A phenylalanine on a strand of the target, a YbaK/EbsC family protein from Endozoicomonas, sits among hydrophobic side chains at the site where a 126-residue nanobody is modelled. Every structure and outcome here is a computer prediction, and none is a measurement.

Target sequence: MIDLHGFISEYGADWIKVFHPPVTSCDEFNNLFPELPGSRAKNLFLCDRKARQFYLLVIEDHKHLDWKHISKLAGKRLQMASVDNLKEQLNLDRGALSIFALINDPERKVTLMVDEDVWSSEAVQCHTLNNTNTAVVPIDGIKHFLTLTAHEALIISLPA

Starting nanobody, numbered sequentially along its chain: QVQLQESGGGLVMTGGSLRLSCAVSGRTSSVKSVAWFRQAPGKEREFVSGMLNAFDYIYSADSVKDRFTISRDKTKNTVYLQMNSLKPEDTAVYYCAAMVESDVPVKMTEELFDYWGQGTQVTVSS

In silico complex, binder last:
């Protein structure tokens, strides 16, 4: 069982840690820190139509979701998961969702899908399980985190 | 365990320029950020500009970000503050400070900084 605070303290001691008032949108955060390094990504919690399979989709914040494309990649029709689904599966509210939420998925029930433009970036801006703390996480730090949680990232191509 | 020494202060006319230097010595590998603060007579010490080692990320107060530029020379463990277009309100003792964390609050505060220099006087005359 991995403690996120301990992981960041030990492995991410040099990462930029940003402390801010609660934010509810990417635009709200970007206004506070317009020059902060790292890919600005949004995190969407998705599921199949029967809410039996769950997905965390991480895409650049300016991109729009192409439902047909991501459903084709998943091999089934996808939709936004409910707030109740998110709480049940990852023990989080929507405003705190990031790749780090996968620490709450020890059985690996959530499939991670990552925009190739995020995956190829030098670093990613990630909430650290609340909407008042954000870290600038080098992509190697994301890869190391996923190794520890035993999740594999499905890298996808999404048009702007 | 970290020592900071400022230099480069002095008297300059309005519109002039100065370059401050901050030599960092001791356990320099523990330092994650170096910043400049200033204190005018009778006022609280205020943040000016800082640099995090991570990504060479620069953070400056709005009042100076168009006129002051922070930089560093890693081989000399020295951080510079290039001050251009100086105004009388820039008159202050300028302090170099070091932080062993890479923390960025919305408003930078002196409480985050672990080590401080003795300061160098900058005087901008009319």
């Amino acid at each position: 069982m991995i403690d996120l605070h301990g992981f960041i303290s030990e492995y991410g001691a040099d990462w930029i840690k940003v402390f801010h008032p609660p934010v509810t949108s990417c635009d709200e955060f970007n206004n506070l820190f317009p020059e902060l390094p790292g890919s600005r990504a949004k995190n969407l919690f998705l599921c199949d139509r029967k809410a039996r399979q769950f997905y965390l989709l991480v895409i650049e914040d300016h991109k729009h979701l192409d439902w047909k494309h991501i459903s084709k990649l998943a091999g089934k029709r996808l939709q936004m998961a409910s707030v109740d689904n998110l709480k049940e599966q990852l023990n989080l509210d929507r405003g705190a969702l990031s790749i780090f939420a996968l620490i709450n998925d020890p059985e690996r029930k959530v499939t991670l899908m990552v925009d190739e433009d995020v995956w190829s970036s030098e670093a990613v801006q990630c909430h650290t399980l609340n909407n008042t703390n954000t870290a600038v996480v080098p992509i190697d730090g994301i890869k190391h985190f996923l190794t520890l949680t035993a999740h594999e990232a499905l890298i996808i191509s999404l048009p702007a | 365990q970290v020592q900071l020494q400022e230099s480069g202060g002095g008297l300059v006319m309005t519109g002039g320029s100065l370059r401050l230097s901050c030599a960092v010595s001791g356990r320099t590998s523990s330092v994650k950020s170096v910043a400049w603060f200033r204190q005018a007579p009778g006022k609280e010490r205020e943040f000016v500009s800082g640099m995090l080692n991570a990504f060479d990320y620069i953070y400056s107060a709005d009042s100076v970000k168009d006129r002051f530029t922070i930089s560093r020379d890693k081989t000399k463990n020295t951080v510079y503050l290039q001050m251009n277009s100086l105004k009388p309100e820039d008159t202050a003792v300028y302090y170099c400070a070091a932080m062993v964390e890479s923390d960025v609050p919305v408003k930078m505060t002196e409480e985050l900084f672990d080590y401080w220099g003795q300061g160098t006087q900058v005087t901008v005359s009319s």

That phenylalanine is target F19. In the starting design, the binder's CDR3 runs alongside it, with S102, V104 and V106 making backbone hydrogen bonds to the target strand at K17 and F19. In CDR2, binder L52, A54, F55 and Y57 cover a largely nonpolar patch that includes target I16, L36, P37 and V136. Binder K32, in CDR1, forms a salt bridge with target D14. All mutations are in the binder, and each step builds on the best design so far.

Step 1. If you make P105F in CDR3, predicted binding goes up sharply. The proline only grazes target F19 and F33, whereas the phenylalanine rests against F19. Contact between the aromatic rings plausibly outweighs the backbone hydrogen bond that binder V106 loses to F19. The mutation is kept.

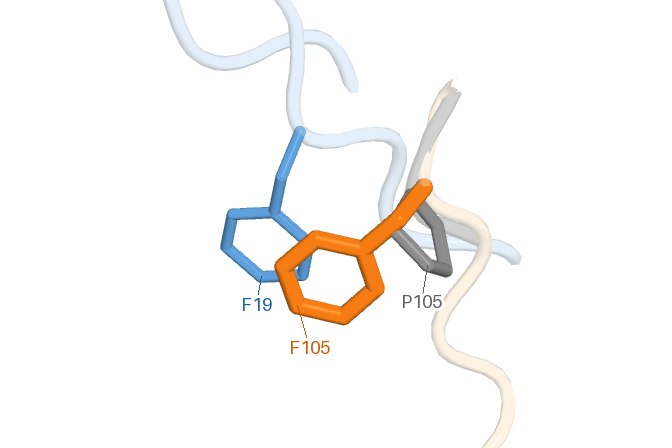
P105F beside target F19, with the old side chain in gray, the new one in orange and the target's residues in blue. Dashes in these pictures mark polar contacts in a single prediction; some don't hold up in repeat predictions, and the text doesn't count them.

Step 2. The binder bearing L52D, Y57F, S102A and D103G is predicted to stick far less well than the best design so far. It docks differently: D52 and F57 leave target I16, the first for F19 and N133, the second for H5. A102 gives up the backbone bond to target K17 and lies against H20 and F33, while G103 bonds to the F19 backbone. A charge in place of leucine may be unwelcome on the nonpolar patch, but the four effects cannot be separated. None is kept.

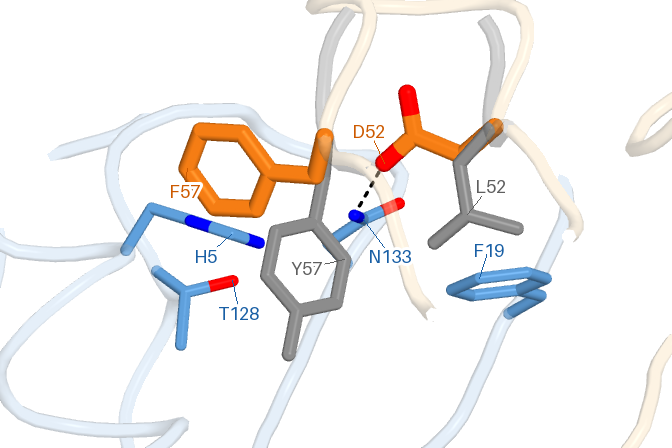
Y57F and L52D, with the old binder laid onto the new pose, near target H5, F19, T128 and N133.

Step 3. The D103N and V106L variant engages the target more strongly in the model than the best design so far. N103 lies against target F19 as the aspartate did, but without a charge. The longer L106 retains target L32 and F33 and exchanges H20 for P21. Binder K32 also trades a hydrogen bond to the target A13 backbone for contact with D14. Either CDR3 mutation could suit these hydrophobic surroundings, and both are carried forward.

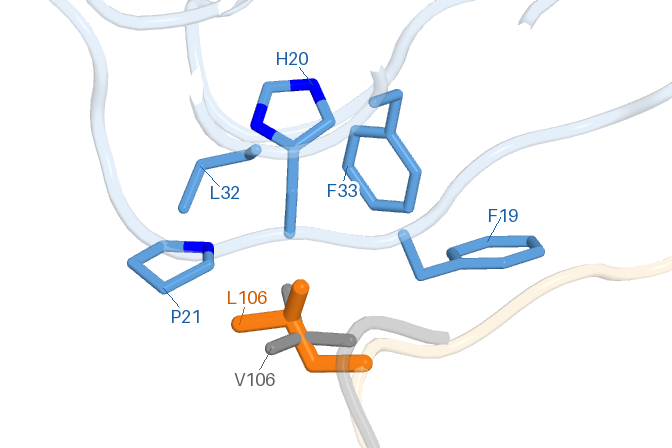
V106L among target F19, H20, P21, L32 and F33.

Step 4. When it comes to Y57F with V104L, predicted binding gets better. F57 keeps the tyrosine's contacts with target I16, L36 and P37 and also touches E35. L104, like the valine, bonds to the backbone of target K17 and F19 and presses against V18 and F33. Binder S102 gains a hydrogen bond to the target D14 backbone. Shedding a hydroxyl and enlarging an aliphatic side chain may both improve the nonpolar fit, and the pair is retained.

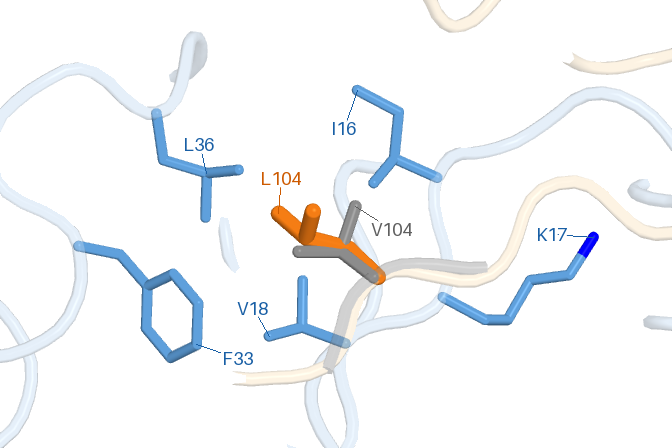
V104L with target I16, K17, V18, F33 and L36.

Step 5. If the binder is given S102N, it is predicted to bind less well than the best design so far. The serine hydrogen-bonds to the backbone of target D14 and W15, in addition to its main-chain pairing with K17. Asparagine keeps the D14 and K17 bonds but loses W15, suggesting that the short hydroxyl fits this loop more neatly. A new contact between binder F55 and target I16 does not compensate, so the serine stays.

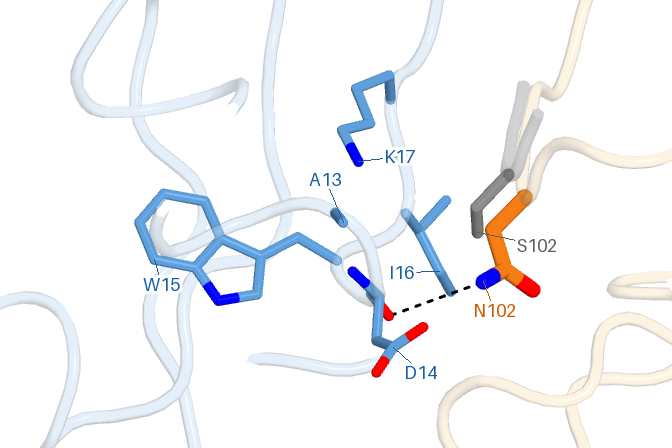
S102N beside target A13 through K17.

Step 6. Introduce I58T with S102N and the result is a predicted decline in binding. Neither isoleucine nor threonine at this CDR2 position has a lasting contact with the target. N102 again loses the bond to target W15, which may account for the decline, and both mutations are discarded.

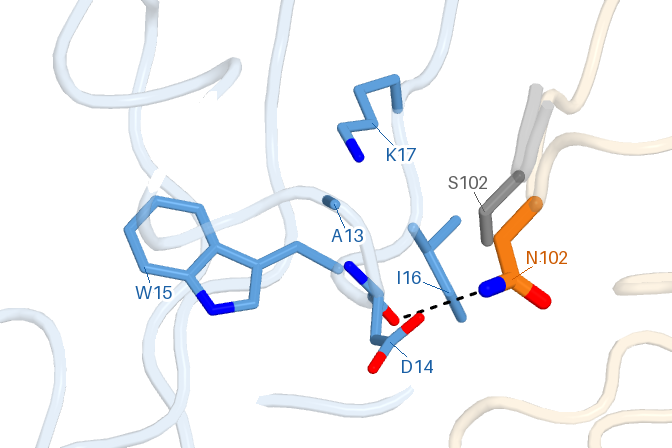
S102N against the target stretch from A13 to K17.

Step 7. If you make S102N and K107Y, modelled binding goes down. CDR3 position 107 makes no persistent contact as lysine or tyrosine. N102 still pairs with target K17, but bonds to the A13 backbone in place of D14 and W15. Binder F55 gains target I16 and P138, apparently too little to offset that exchange. Neither mutation is adopted.

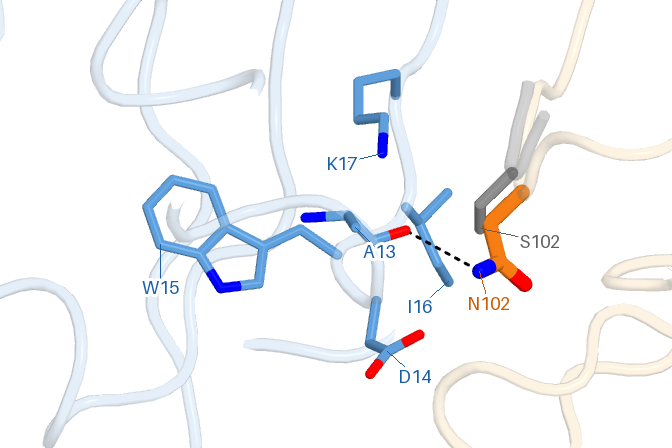
S102N near target A13, D14, W15, I16 and K17.

Step 8. The binder bearing S102N and E110D is expected to hold the target less well than the best design so far. Shortening the acid at CDR3 position 110 leaves it without a stable target partner, as before. N102 retains only its main-chain bond to target K17, so the lost bonds to D14 and W15 are the likelier cause. The pair is dropped.

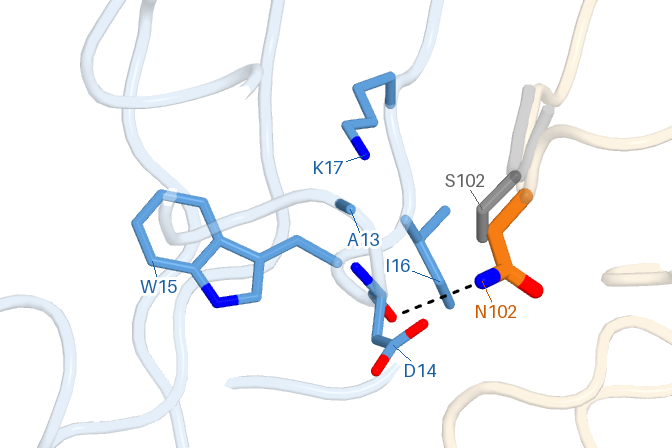
S102N alongside target residues A13 to K17.

Step 9. The S102N and T109P variant engages the target less strongly in the model than the best design so far. Proline can stiffen a loop, but neither it nor the threonine steadily touches the target from this part of CDR3. N102 once more keeps target D14 and K17 and loses W15. This variant is also set aside.

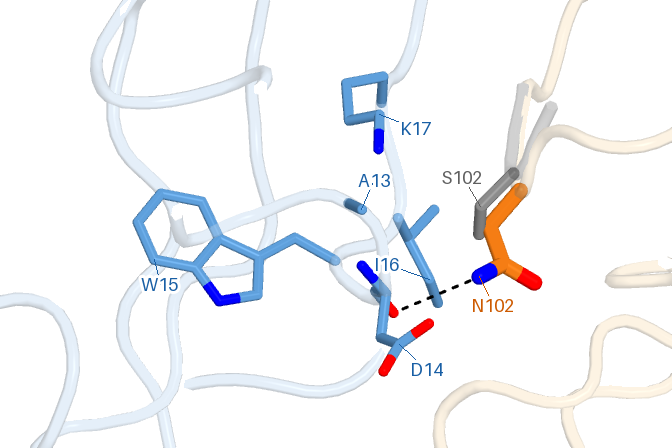
S102N with target A13, D14, W15, I16 and K17.

Step 10. With E111D, predicted binding stays about where it was. Both side chains are acidic, and neither makes a regular contact with the target from this CDR3 position, so there is little for the mutation to alter. The glutamate remains.

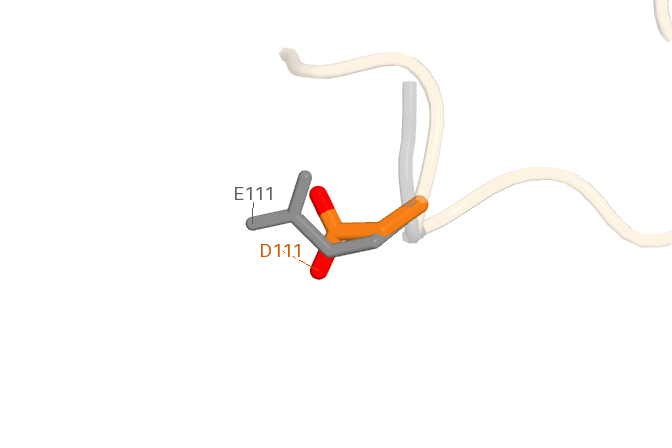
E111D, with no target residue close enough to be drawn.

Step 11. If the binder is given S102V and F105W, it is expected to bind far worse than the best design so far. The model finds no reliable placement, so new contacts cannot be described. Valine lacks the hydroxyl that serine can offer the backbone of target D14 and W15, and tryptophan may be too bulky beside target F19. Either could be responsible, and neither is kept.

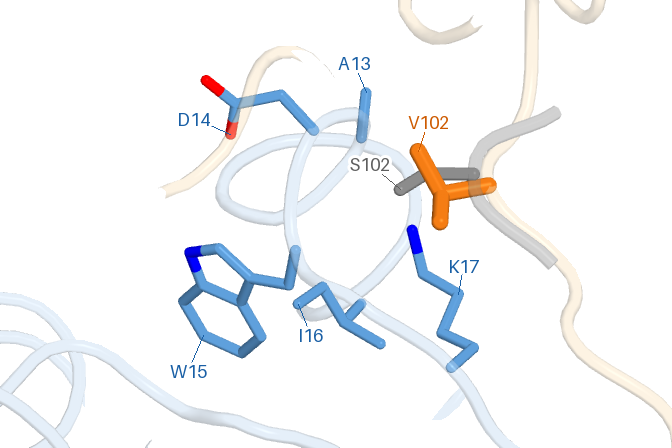
S102V with target residues A13 through K17.

Step 12. Introduce M99G, S102N, T109P and L112E together and what you get is a predicted improvement in binding. CDR3 positions 99, 109 and 112 have no lasting target contact before or after. N102 bonds to target A13 instead of D14 and W15 and keeps K17. Binder F55 gains target I16 and P138, while binder K32 loses its salt bridge to D14.

These contacts do not explain the gain, since N102 and F55 behave the same way in step 7. The comparison with step 9 is more useful: the variants differ only by M99G and L112E, so one or both make the difference, perhaps by changing how CDR3 folds. All four mutations are carried forward.

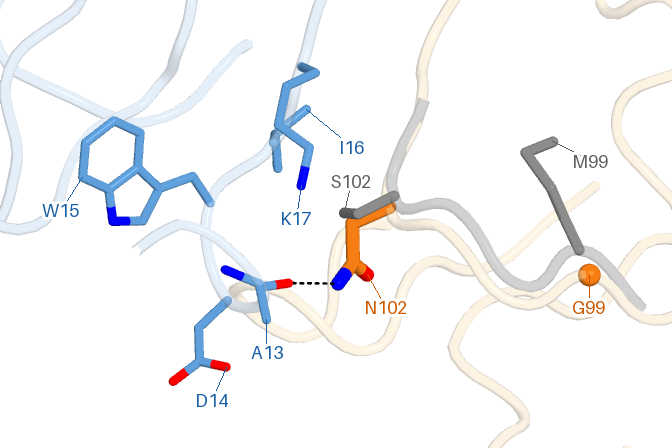
S102N and M99G, with target A13, D14, W15, I16 and K17.

Step 13. If you make L52M, A54T, N102G and L106P, predicted binding falls steeply. M52 and T54 stay on target I16, and T54 adds a bond to the D14 backbone. G102 keeps target K17 but loses A13, and P106 touches only target F33, giving up the leucine's contacts with P21 and L32. Binder F55 loses target I16 and P138. Reduced hydrophobic contact is a plausible cause, and binder K32 regaining target A13 and the D14 salt bridge does not rescue the variant. It is rejected.

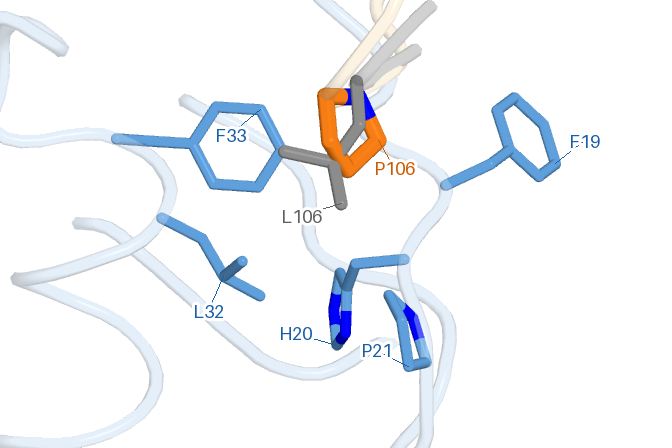
L106P among target F19, H20, P21, L32 and F33.

Step 14. The binder bearing F55Y and F57W is predicted to stick much less well than the best design so far. Y55 keeps target I16, P37 and V136 but loses A123 and P138. W57 stays on target L36 and P37 and hydrogen-bonds to the E35 backbone, but leaves I16. Binder K32 recovers its bonds to target A13 and D14, and N102 shifts from A13 to D14. The larger, more polar rings seem to fit the patch poorly, and both phenylalanines stay.

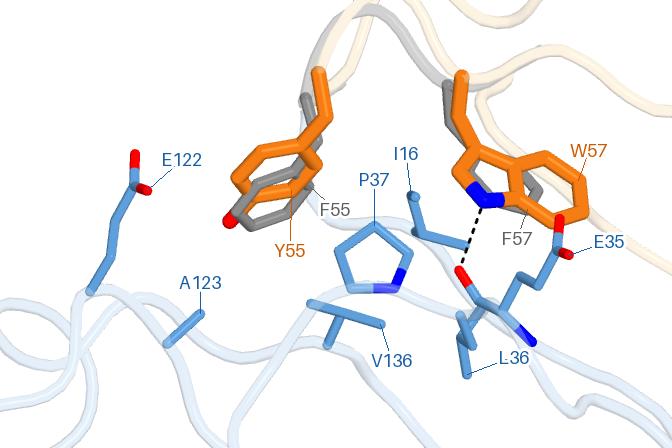
F55Y and F57W with target I16, E35, L36, P37, A123 and V136.

Step 15. The F55Y and N102K variant engages the target far less strongly in the model than the best design so far. No dependable pose emerges. Tyrosine adds a hydroxyl where phenylalanine meets nonpolar target residues such as A123 and V136, and lysine puts a long, charged side chain where asparagine bonds to the target A13 backbone. Their separate costs are unknown, and neither is retained.

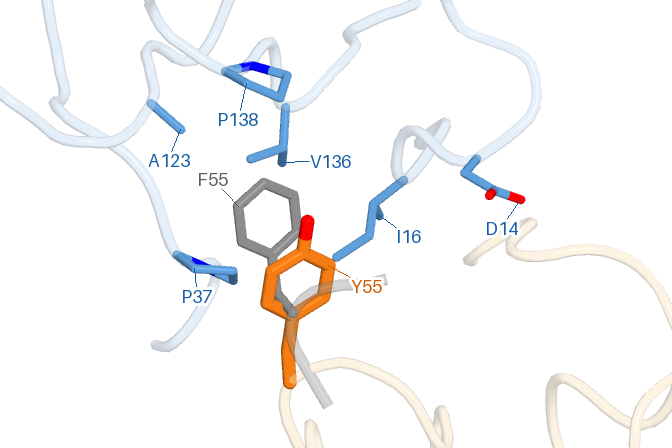
F55Y with target D14, I16, P37, A123, V136 and P138.

Step 16. When it comes to A54P, F57Y, L104V and F105P, predicted binding gets much worse. The model cannot place this binder with confidence. Three of the mutations undo changes from steps 1 and 4, including the phenylalanine against target F19, and the fourth puts a rigid proline where alanine meets target I16. Weaker packing and a distorted CDR2 are both possible causes. None of the four is kept.

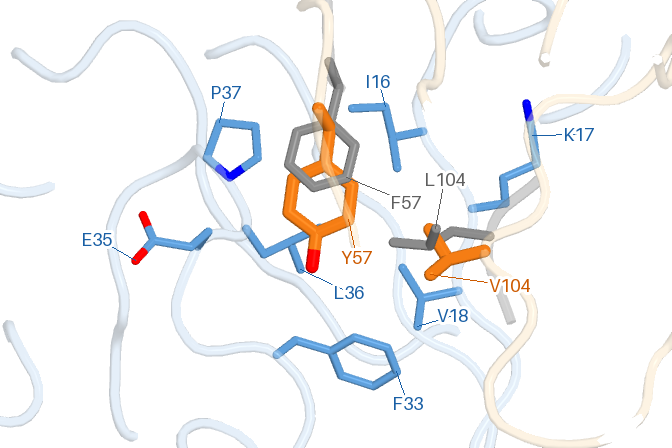
F57Y and L104V with target I16, K17, V18, F33, E35, L36 and P37.

The best design overall comes from step 12 and carries Y57F, M99G, S102N, D103N, V104L, P105F, V106L, T109P and L112E. It is predicted to bind far better than the starting nanobody, and its interface is modelled with confidence.

Final sequence: QVQLQESGGGLVMTGGSLRLSCAVSGRTSSVKSVAWFRQAPGKEREFVSGMLNAFDFIYSADSVKDRFTISRDKTKNTVYLQMNSLKPEDTAVYYCAAGVENNLFLKMPEEEFDYWGQGTQVTVSS

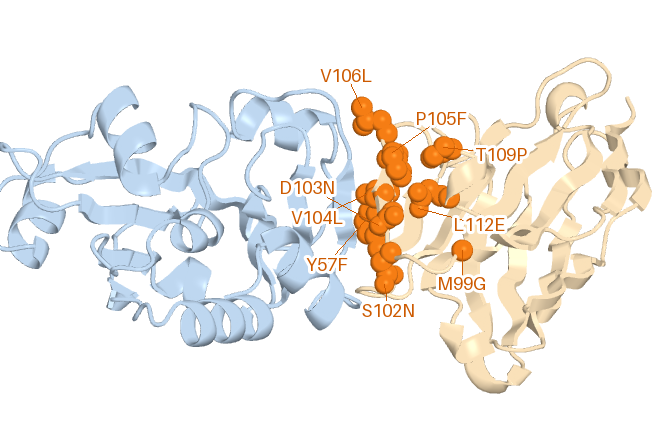
The whole final complex, with the target in pale blue, the binder in pale orange and the side chains that differ from the start as orange spheres.

Against this target, the predictions favor a CDR3 that pairs with the backbone of K17 and F19 through binder positions 102 and 104, and covers the nearby hydrophobic surface. Phenylalanine at 105, against target F19, has the clearest individual support. Leucine at 104 against target V18 and F33, leucine at 106 against target P21, L32 and F33, and neutral asparagine at 103 are each favored as part of a pair. Position 102 suits a small hydrogen-bonding side chain: serine does better in the direct comparison, and asparagine is part of an improvement only alongside M99G and L112E, which appear to act indirectly.

In CDR2, the predictions favor nonpolar L52 and A54 on target I16, with phenylalanines at 55 and 57 over the patch around target L36, P37 and V136. Changes to avoid, although each appears only in combination, are a charge at 52, tyrosine at 55, tryptophan at 57 or 105, valine or lysine at 102, and proline at 54 or 106. The salt bridge to target D14 appears dispensable, and the models give no reason to pursue extra polar bonds at the expense of hydrophobic contact.